The site on this target, a general odorant-binding protein 99b-like from Culicinae mosquitoes, posed a problem of mixed chemistry. Its helices presented leucine, isoleucine and methionine side chains among polar and charged groups, so a binder had to cover greasy surface without stranding those groups away from water. The starting design was a 73-residue minibinder that laid two helices against it. Every complex described here was a computer model, and every binding outcome a prediction from such models rather than a measurement.

Target sequence: MLRTIKFLTLLWFFGTAFDIPVEAGEILNHLINSCSQGLAVTEELAERYRRIDFPDDPTTKCVLRCMALTLGVYDDKNGIHMGNTWLMFRGERTSPADEKEFAEQHYRCIERNLNRVARRDYCGRVYGTYLCYREEFQALVHKMRRLSGLV

Starting binder: MEFEVNLSQAIRPLEKIIEILEELYEKLPDDPSDDKRYVKDLIEHFKGVRERNEREYRRRDGGDDDEDEEEEE

In silico complex, binder last:
Amino acid sequence: MLRTIKFLTLLWFFGTAFDIPVEAGEILNHLINSCSQGLAVTEELAERYRRIDFPDDPTTKCVLRCMALTLGVYDDKNGIHMGNTWLMFRGERTSPADEKEFAEQHYRCIERNLNRVARRDYCGRVYGTYLCYREEFQALVHKMRRLSGLV
Amino acid sequence: MEFEVNLSQAIRPLEKIIEILEELYEKLPDDPSDDKRYVKDLIEHFKGVRERNEREYRRRDGGDDDEDEEEEE
């Protein structure tokens, strides 16, 4: 009987056809996996990234740069693309006033964070920018998960 | 090597992101939500990024290397 209980638990875990729905976590995982190639990303770091935890270390900063390049919200020449960050993070907001306030708030934060970062330290500059969008990034991942659960 | 983490790494996950979002878009209900419109806008954005990346890749592969070598100080 005890083996039957464990067997049913394992069947419940492995036998569910809906074990992992399509969700924003899969997009994040693809970004992490692709952007970790060629960088010294340990399994410990990769696990943290999957939890949307990006520590202040040289490797993580360059993983974030790769992710920002991929999402089209950043390039090394022009830095952050404010319009694309609005589109990415606005969710259901559509008001021009909200867009303007979003841009001004994040520009000021970025300006403060990058004041002490060398211009050619692209990974460091992206990390400073990421700190200004941390909550929005979490909200985007949660939104994609919510939308994937509707289908 | 730190700066080589660029176009080739960005291209493949972008294709996957577009594929996932297109599947999501087709499965989302048509009304009364702005969600389907938002997902469509994201798809259009990522397709635009892909086109820009492909143009930039072709420019570099075509032997135009002056801009990439002349990094301004």

## Candidate 1: position 3

The first swap put proline in place of Phe3, a binder loop residue that only grazed the target's Arg65. The modelled interface was about as good as before, and the starting design remained the running best. Proline rested on target Leu39, and the aromatic ring had apparently contributed little.

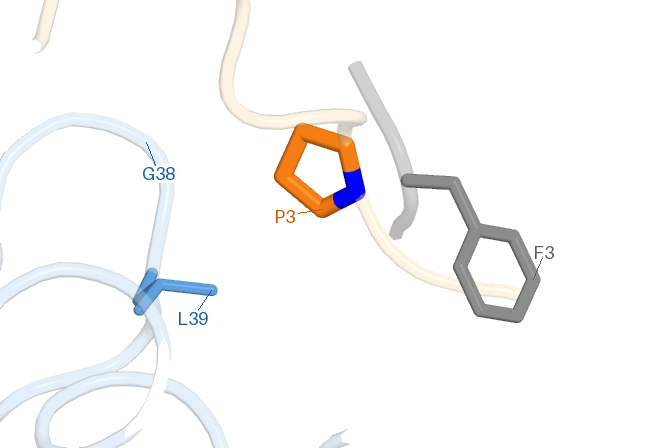
Proline in place of binder Phe3 near target Gly38 and Leu39, with the old binder laid onto the new pose, the old side chain gray, the new one orange and target residues blue. Dashes in these pictures mark polar contacts in a single prediction; only those that persist from model to model count as bonds in the text.

## Candidate 2: position 12

Lysine went in place of Arg12, which sat on the binder's first helix with no steady target contact. The modelled interface held level. Lysine kept the positive charge and found no lasting partner either.

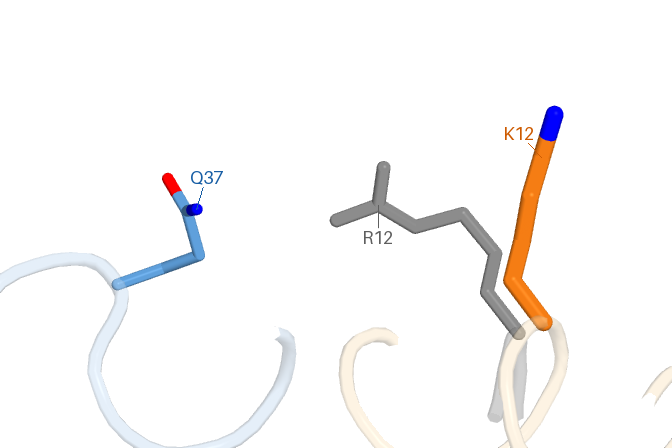
Lysine in place of binder Arg12, with target Gln37.

## Candidate 3: position 42

On the binder's second helix, Leu42 lay against target Met88. With tryptophan in its place, the modelled interface deteriorated. The indole reached target Leu140, Lys143 and Met144, and the residue hydrogen-bonded to the Met88 backbone, but binder Tyr38 lost its own bond to that backbone. The large ring may have crowded its neighbours, costing more than the added contacts repaid.

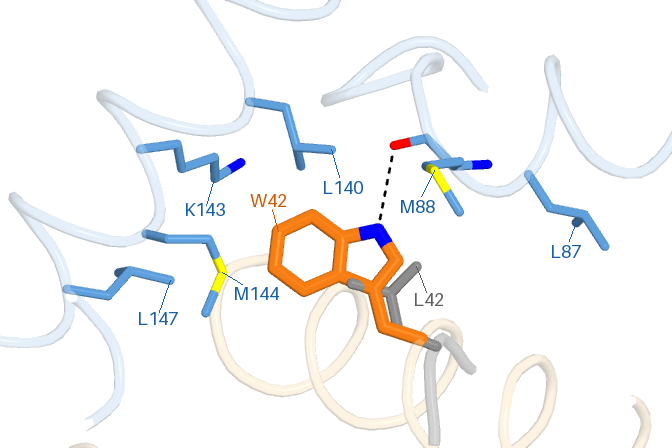
Tryptophan in place of binder Leu42, among target Met88, Leu140, Lys143 and Met144.

## Candidate 4: positions 9 and 38

This candidate put lysine in place of Gln9 and threonine in place of Tyr38. Gln9, on the first helix, had hydrogen-bonded to the backbone of target Ser34 and Gln37. Tyr38, on the second, had bonded to the target's Met88 backbone and leaned on Arg90, Gly91 and Lys143.

The pair made the modelled interface deteriorate. Lysine kept the Gln37 bond but not the one to Ser34, while threonine scarcely reached Lys143. Losing the broad tyrosine ring was a plausible cause, though neither swap was tested alone.

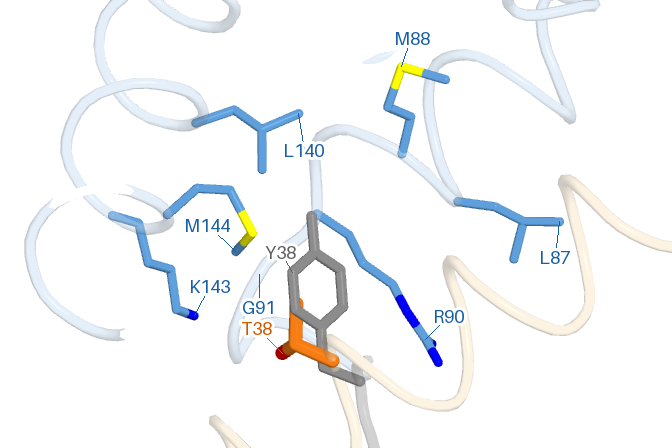
Threonine in place of binder Tyr38, facing target Met88, Arg90, Gly91 and Lys143.

## Candidate 5: position 27

Methionine was tried in place of Lys27, which touched target Val151 from the end of the binder's first helix. No real change in the modelled interface followed. Methionine kept that contact and added target Val22, suggesting that lysine's hydrocarbon stem already served well enough.

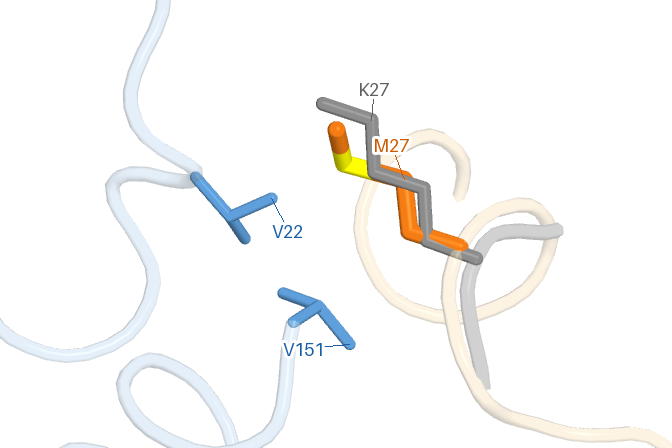
Methionine in place of binder Lys27, with target Val22 and Val151.

## Candidate 6: positions 3 and 38

Arginine in place of Phe3 came with alanine in place of Tyr38. The phenylalanine had brushed target Arg65, and the tyrosine had spanned target Met88, Arg90, Gly91 and Lys143. The modelled interface deteriorated. Arginine made no steady contact, alanine hardly met Lys143, and binder Asp35 lost its salt bridge to that lysine. Since candidate 4 had also shortened Tyr38, suspicion fell on the missing ring, without proof.

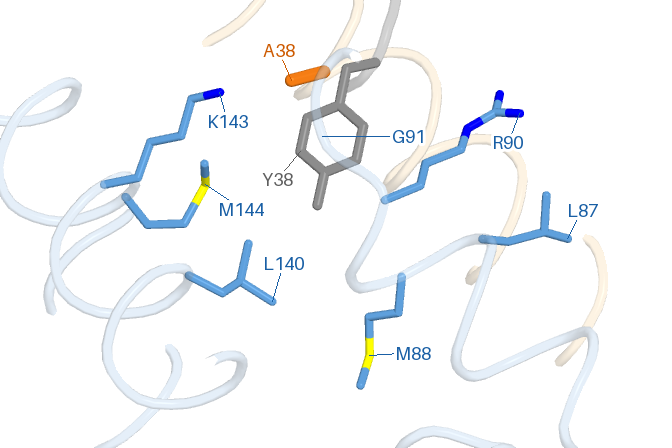
Alanine in place of binder Tyr38, facing target Met88, Arg90, Gly91 and Lys143.

## Candidate 7: positions 71 and 72

In the binder's acidic tail, tryptophan went in place of Glu71 and aspartate in place of Glu72, neither of which had steadily touched the target. The modelled interface was essentially unchanged. The new residues also stayed clear, so even a large hydrophobic ring seemed to have nothing to hold.

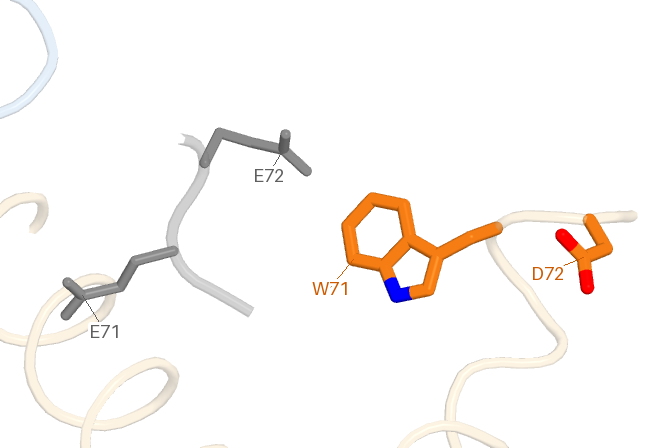
Tryptophan and aspartate in place of binder Glu71 and Glu72, with the old binder laid onto the new pose and no target residue near enough to draw.

## Candidate 8: position 45

Tyrosine went in place of His45, a second-helix residue that had hydrogen-bonded to the backbone of target Leu71 and packed against Asn84 and Leu87. The modelled interface improved, and this candidate became the running best.

Tyrosine preserved those contacts, added a hydrogen bond to the target's Gly72 backbone and extended the packing to Met88. Its longer ring probably covered the nonpolar patch more fully while offering a hydroxyl to the backbone beyond. The gain came even though binder Asp35 lost its salt bridge to target Lys143 and binder Tyr38 its bond to Met88.

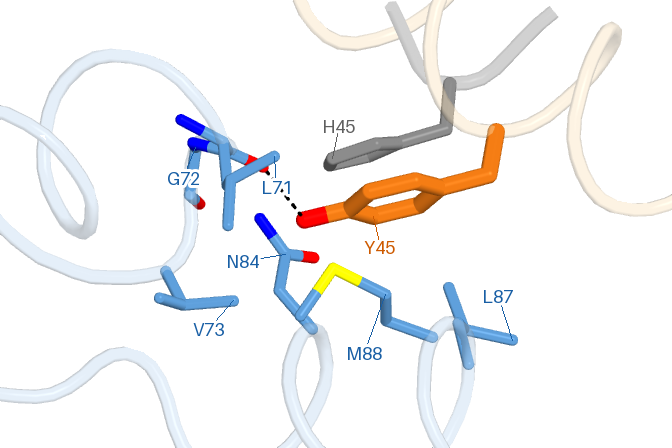
Tyrosine in place of binder His45, among target Leu71, Gly72, Asn84, Leu87 and Met88.

## Candidate 9: positions 5 and 13

Alanine in place of Val5 was paired with glycine in place of Pro13. In the running best, Val5 touched target Leu69 from the opening loop, while Pro13, on the first helix, lay against target Ser34 and made a backbone hydrogen bond to His30. The modelled interface neither improved nor deteriorated. Alanine had no steady contact and glycine only skimmed target Thr70, so the old side chains had probably carried little weight.

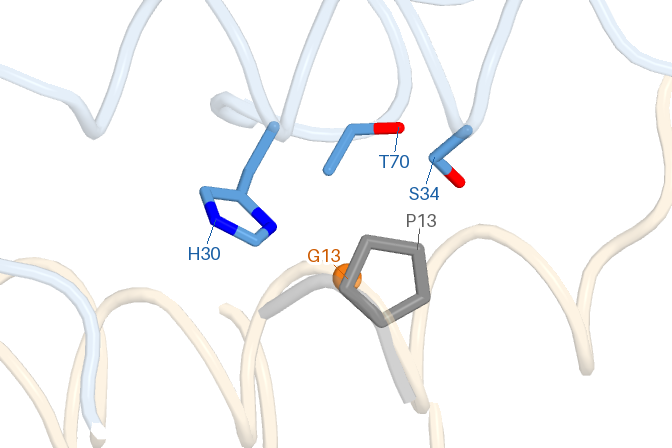
Glycine in place of binder Pro13, near target His30, Ser34 and Thr70.

## Candidate 10: positions 13 and 20

Two first-helix swaps came together, aspartate in place of Pro13 and alanine in place of Ile20. The proline had met target His30 and Ser34, and the isoleucine had packed against target Val22, Glu23, Ala24 and Ile27. Together they improved the modelled interface, and both joined Tyr45 in the running best.

Aspartate hydrogen-bonded to His30 and Ser34, polar partners well suited to a carboxylate. Alanine kept contact with target Glu23 and Ile27, while binder Ile17 gained target Leu31 and binder Leu28 gained target Leu147. Better polar pairing, closer seating of the helix, or both could have been responsible; the swaps were not separated.

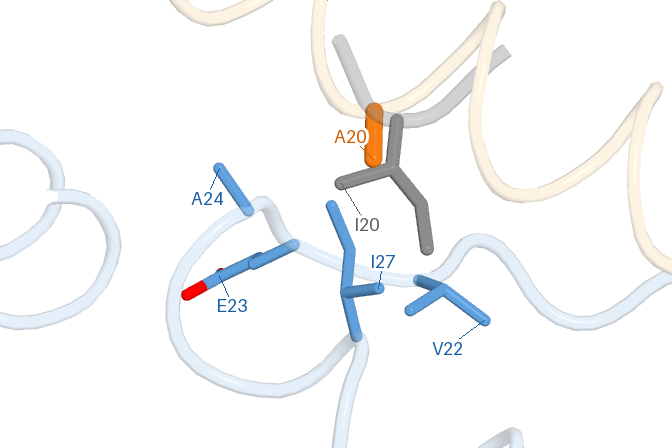
Alanine in place of binder Ile20, beside target Val22, Glu23, Ala24 and Ile27.

## Candidate 11: positions 2 and 16

Proline went in place of Glu2, which had grazed target Gln37, and tyrosine in place of Lys16. That first-helix lysine had formed a salt bridge with target Asp19, bonded to the target's Ile20 backbone and touched Val22 and His30. The modelled interface stayed level. Proline made no steady contact, and tyrosine packed against target Val22, Ile27 and His30, perhaps offsetting the lost polar bonds.

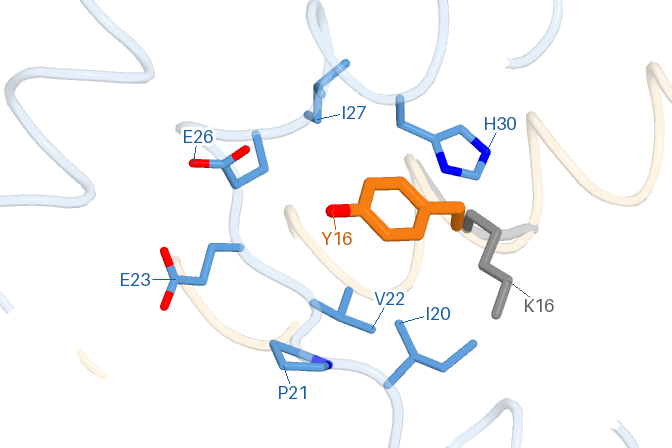
Tyrosine in place of binder Lys16, near target Val22, Ile27 and His30.

## Candidate 12: position 16

Arginine in place of Lys16 kept a positive charge where the binder had engaged target Asp19, Ile20, Val22 and His30. It left the modelled interface much as it was. Arginine touched Val22 and His30 but reproduced neither the salt bridge nor the backbone bond, which suggested that both were dispensable.

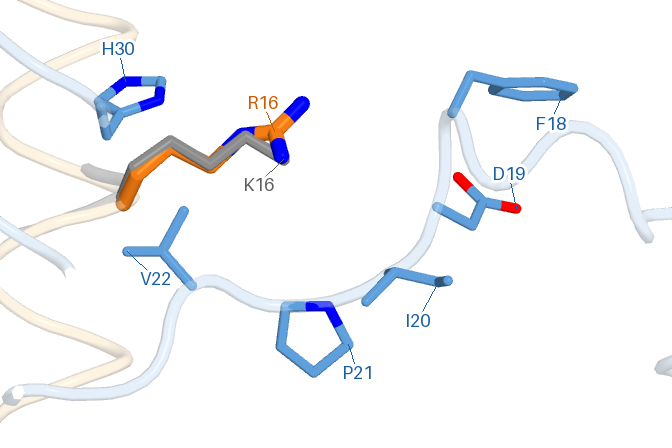
Arginine in place of binder Lys16, near target Asp19, Ile20, Val22 and His30.

## Candidate 13: positions 1 and 16

Glutamine in place of Met1 accompanied tyrosine in place of Lys16. The methionine had brushed target Gly38, and the lysine had reached from target Asp19 to His30. There was no appreciable shift in the modelled interface. Glutamine found no steady partner, while tyrosine again lay against target Val22, Ile27 and His30, apparently an even trade.

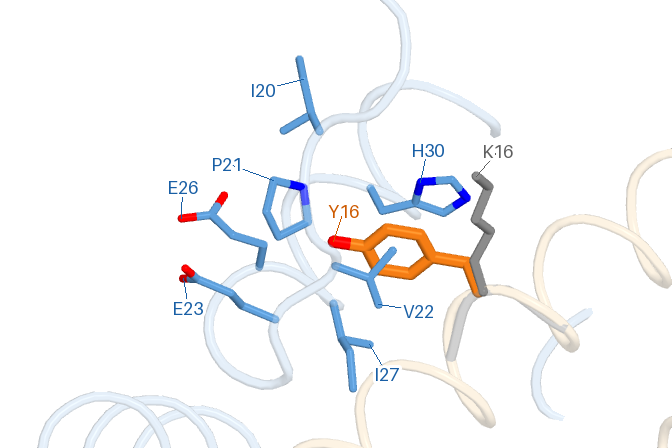
Tyrosine in place of binder Lys16, with target Val22, Ile27 and His30.

## Candidate 14: position 16

Tyrosine in place of Lys16, the partner of target Asp19, Ile20, Val22 and His30, was then tried alone. The modelled interface held steady. Tyrosine packed against target Ile20, Val22, Ile27 and His30 and bonded to the Pro21 backbone. This position seemed to accept quite different long side chains without rewarding either substitute.

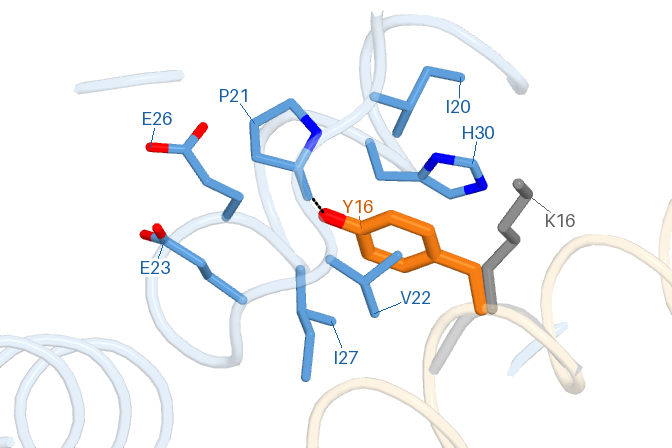
Tyrosine in place of binder Lys16, beside target Ile20, Pro21, Val22, Ile27 and His30.

## Candidate 15: positions 24 and 45

This candidate put isoleucine in place of Leu24 and arginine in place of Tyr45. Leu24, on the first helix, had rested on target Ala24, Leu147 and Val151. Tyr45 had bonded to the target's Leu71 and Gly72 backbone and covered Asn84, Leu87 and Met88.

The modelled interface deteriorated sharply. Isoleucine exchanged Val151 for target Ser148, whereas arginine retained only Leu87 and lost the backbone bonds. A flexible, charged chain was probably a poor substitute for the ring, although isoleucine's different branching may have contributed.

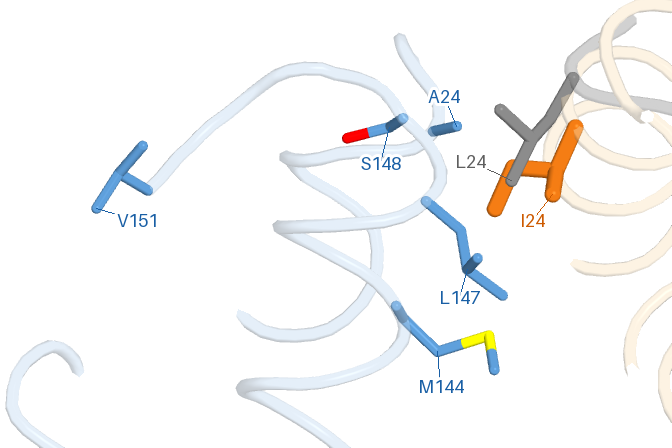
Isoleucine in place of binder Leu24, among target Ala24, Leu147, Ser148 and Val151.

## Candidate 16: position 3

Proline in place of Phe3 returned on the current running best, where the phenylalanine lay against target Leu39. The modelled interface showed little difference. This time proline merely grazed target Arg65, consistent with a loose loop whose contacts mattered little.

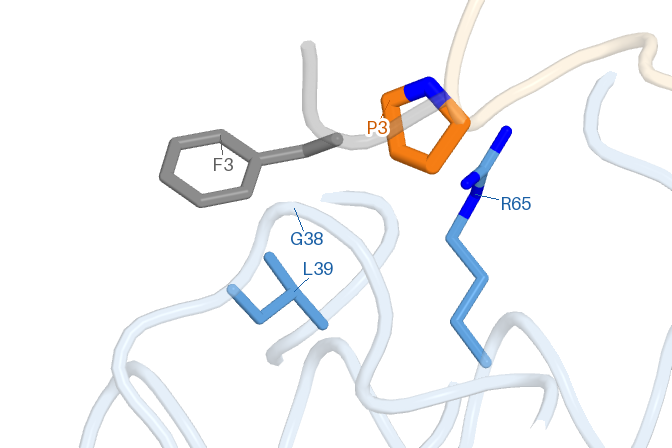
Proline in place of binder Phe3, near target Gly38, Leu39 and Arg65.

## Candidate 17: positions 24 and 45

Lysine went in place of Leu24, removing a nonpolar partner of target Ala24, Leu147 and Val151. Glutamine went in place of Tyr45, whose contacts had run from target Leu71 and Gly72 to Asn84, Leu87 and Met88. With both swaps, the modelled interface deteriorated.

Lysine bonded to the Leu147 backbone but left Val151, and binder Leu28 lost both of those target residues. Glutamine bonded to the Asn84 backbone but gave up Leu71, Gly72 and Met88. The new polar bonds apparently could not replace the lost contacts, though the blame could not be divided between the swaps.

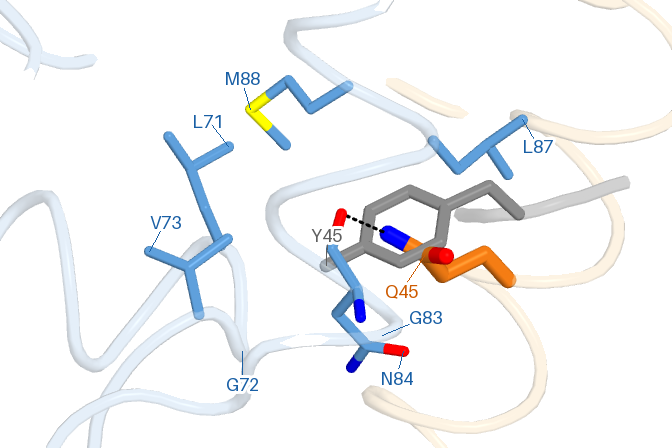
Glutamine in place of binder Tyr45, near target Leu71, Gly72, Asn84, Leu87 and Met88.

## Candidate 18: position 42

Isoleucine was tried in place of Leu42, which now touched target Met88 and Met144. The modelled interface was comparable to that of the running best. Isoleucine kept only Met88. Set beside the earlier tryptophan result, this suggested that a moderate aliphatic size mattered more than exact shape.

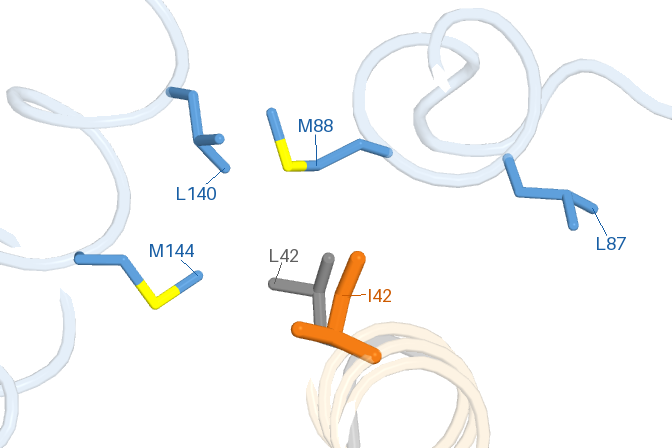
Isoleucine in place of binder Leu42, with target Met88 and Met144.

## Candidate 19: position 20

Glycine in place of Ala20 removed the methyl group that had met target Glu23 and Ile27. The modelled interface stayed about the same. Glycine only skimmed target Val22 and Ala24, implying that this position needed little side-chain packing.

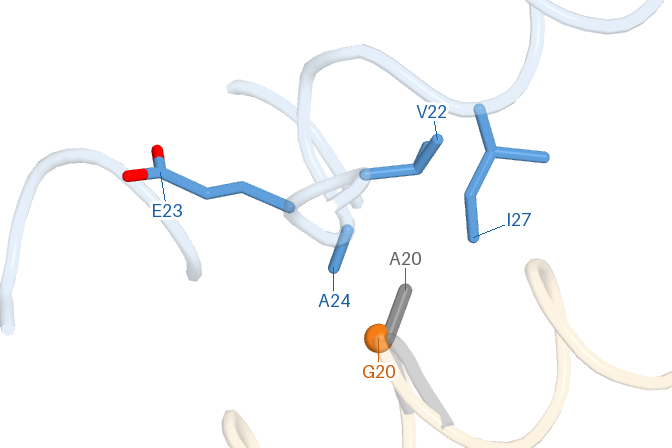
Glycine in place of binder Ala20, beside target Val22, Glu23, Ala24 and Ile27.

## The overall best and what the target wanted

Candidate 10 was the overall best, carrying aspartate in place of Pro13, alanine in place of Ile20 and tyrosine in place of His45. Its interface was confidently modelled and predicted to be far better than that of the starting design.

Final binder: MEFEVNLSQAIRDLEKIIEALEELYEKLPDDPSDDKRYVKDLIEYFKGVRERNEREYRRRDGGDDDEDEEEEE

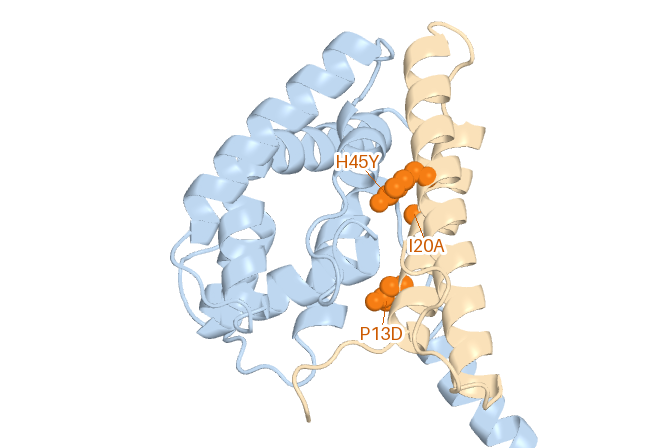
The whole final complex, with the target pale blue, the binder pale orange and the side chains that differ from the start as orange spheres.

The predictions most clearly favored tyrosine at binder position 45, where it could cover target Leu87 and Met88 and bond to the backbone of Leu71 and Gly72. Nearby, they favored a medium aliphatic residue at 42 and, less directly, keeping the Tyr38 ring against target Gly91, Lys143 and Met144. Binder Phe46 on target Leu71 and Met88, and the salt bridge from binder Asp41 to target Arg90, completed this face but were never varied.

On the first helix, the predictions favored aspartate at 13, facing target His30 and Ser34, together with a small residue at 20. Leu24 was best left against target Leu147 and Val151, though it was only ever changed alongside Tyr45. The untested binder residues Ile17 and Leu21 covered target Ile27. The swaps at positions 12, 16 and 27 made little difference, as did most of those near the binder's ends.

The predictions disfavored tryptophan at 42, and designs with a short side chain at 38 or with arginine or glutamine at 45. Added contacts alone did not ensure a better modelled interface; the favored designs matched size and polarity to each patch of the target.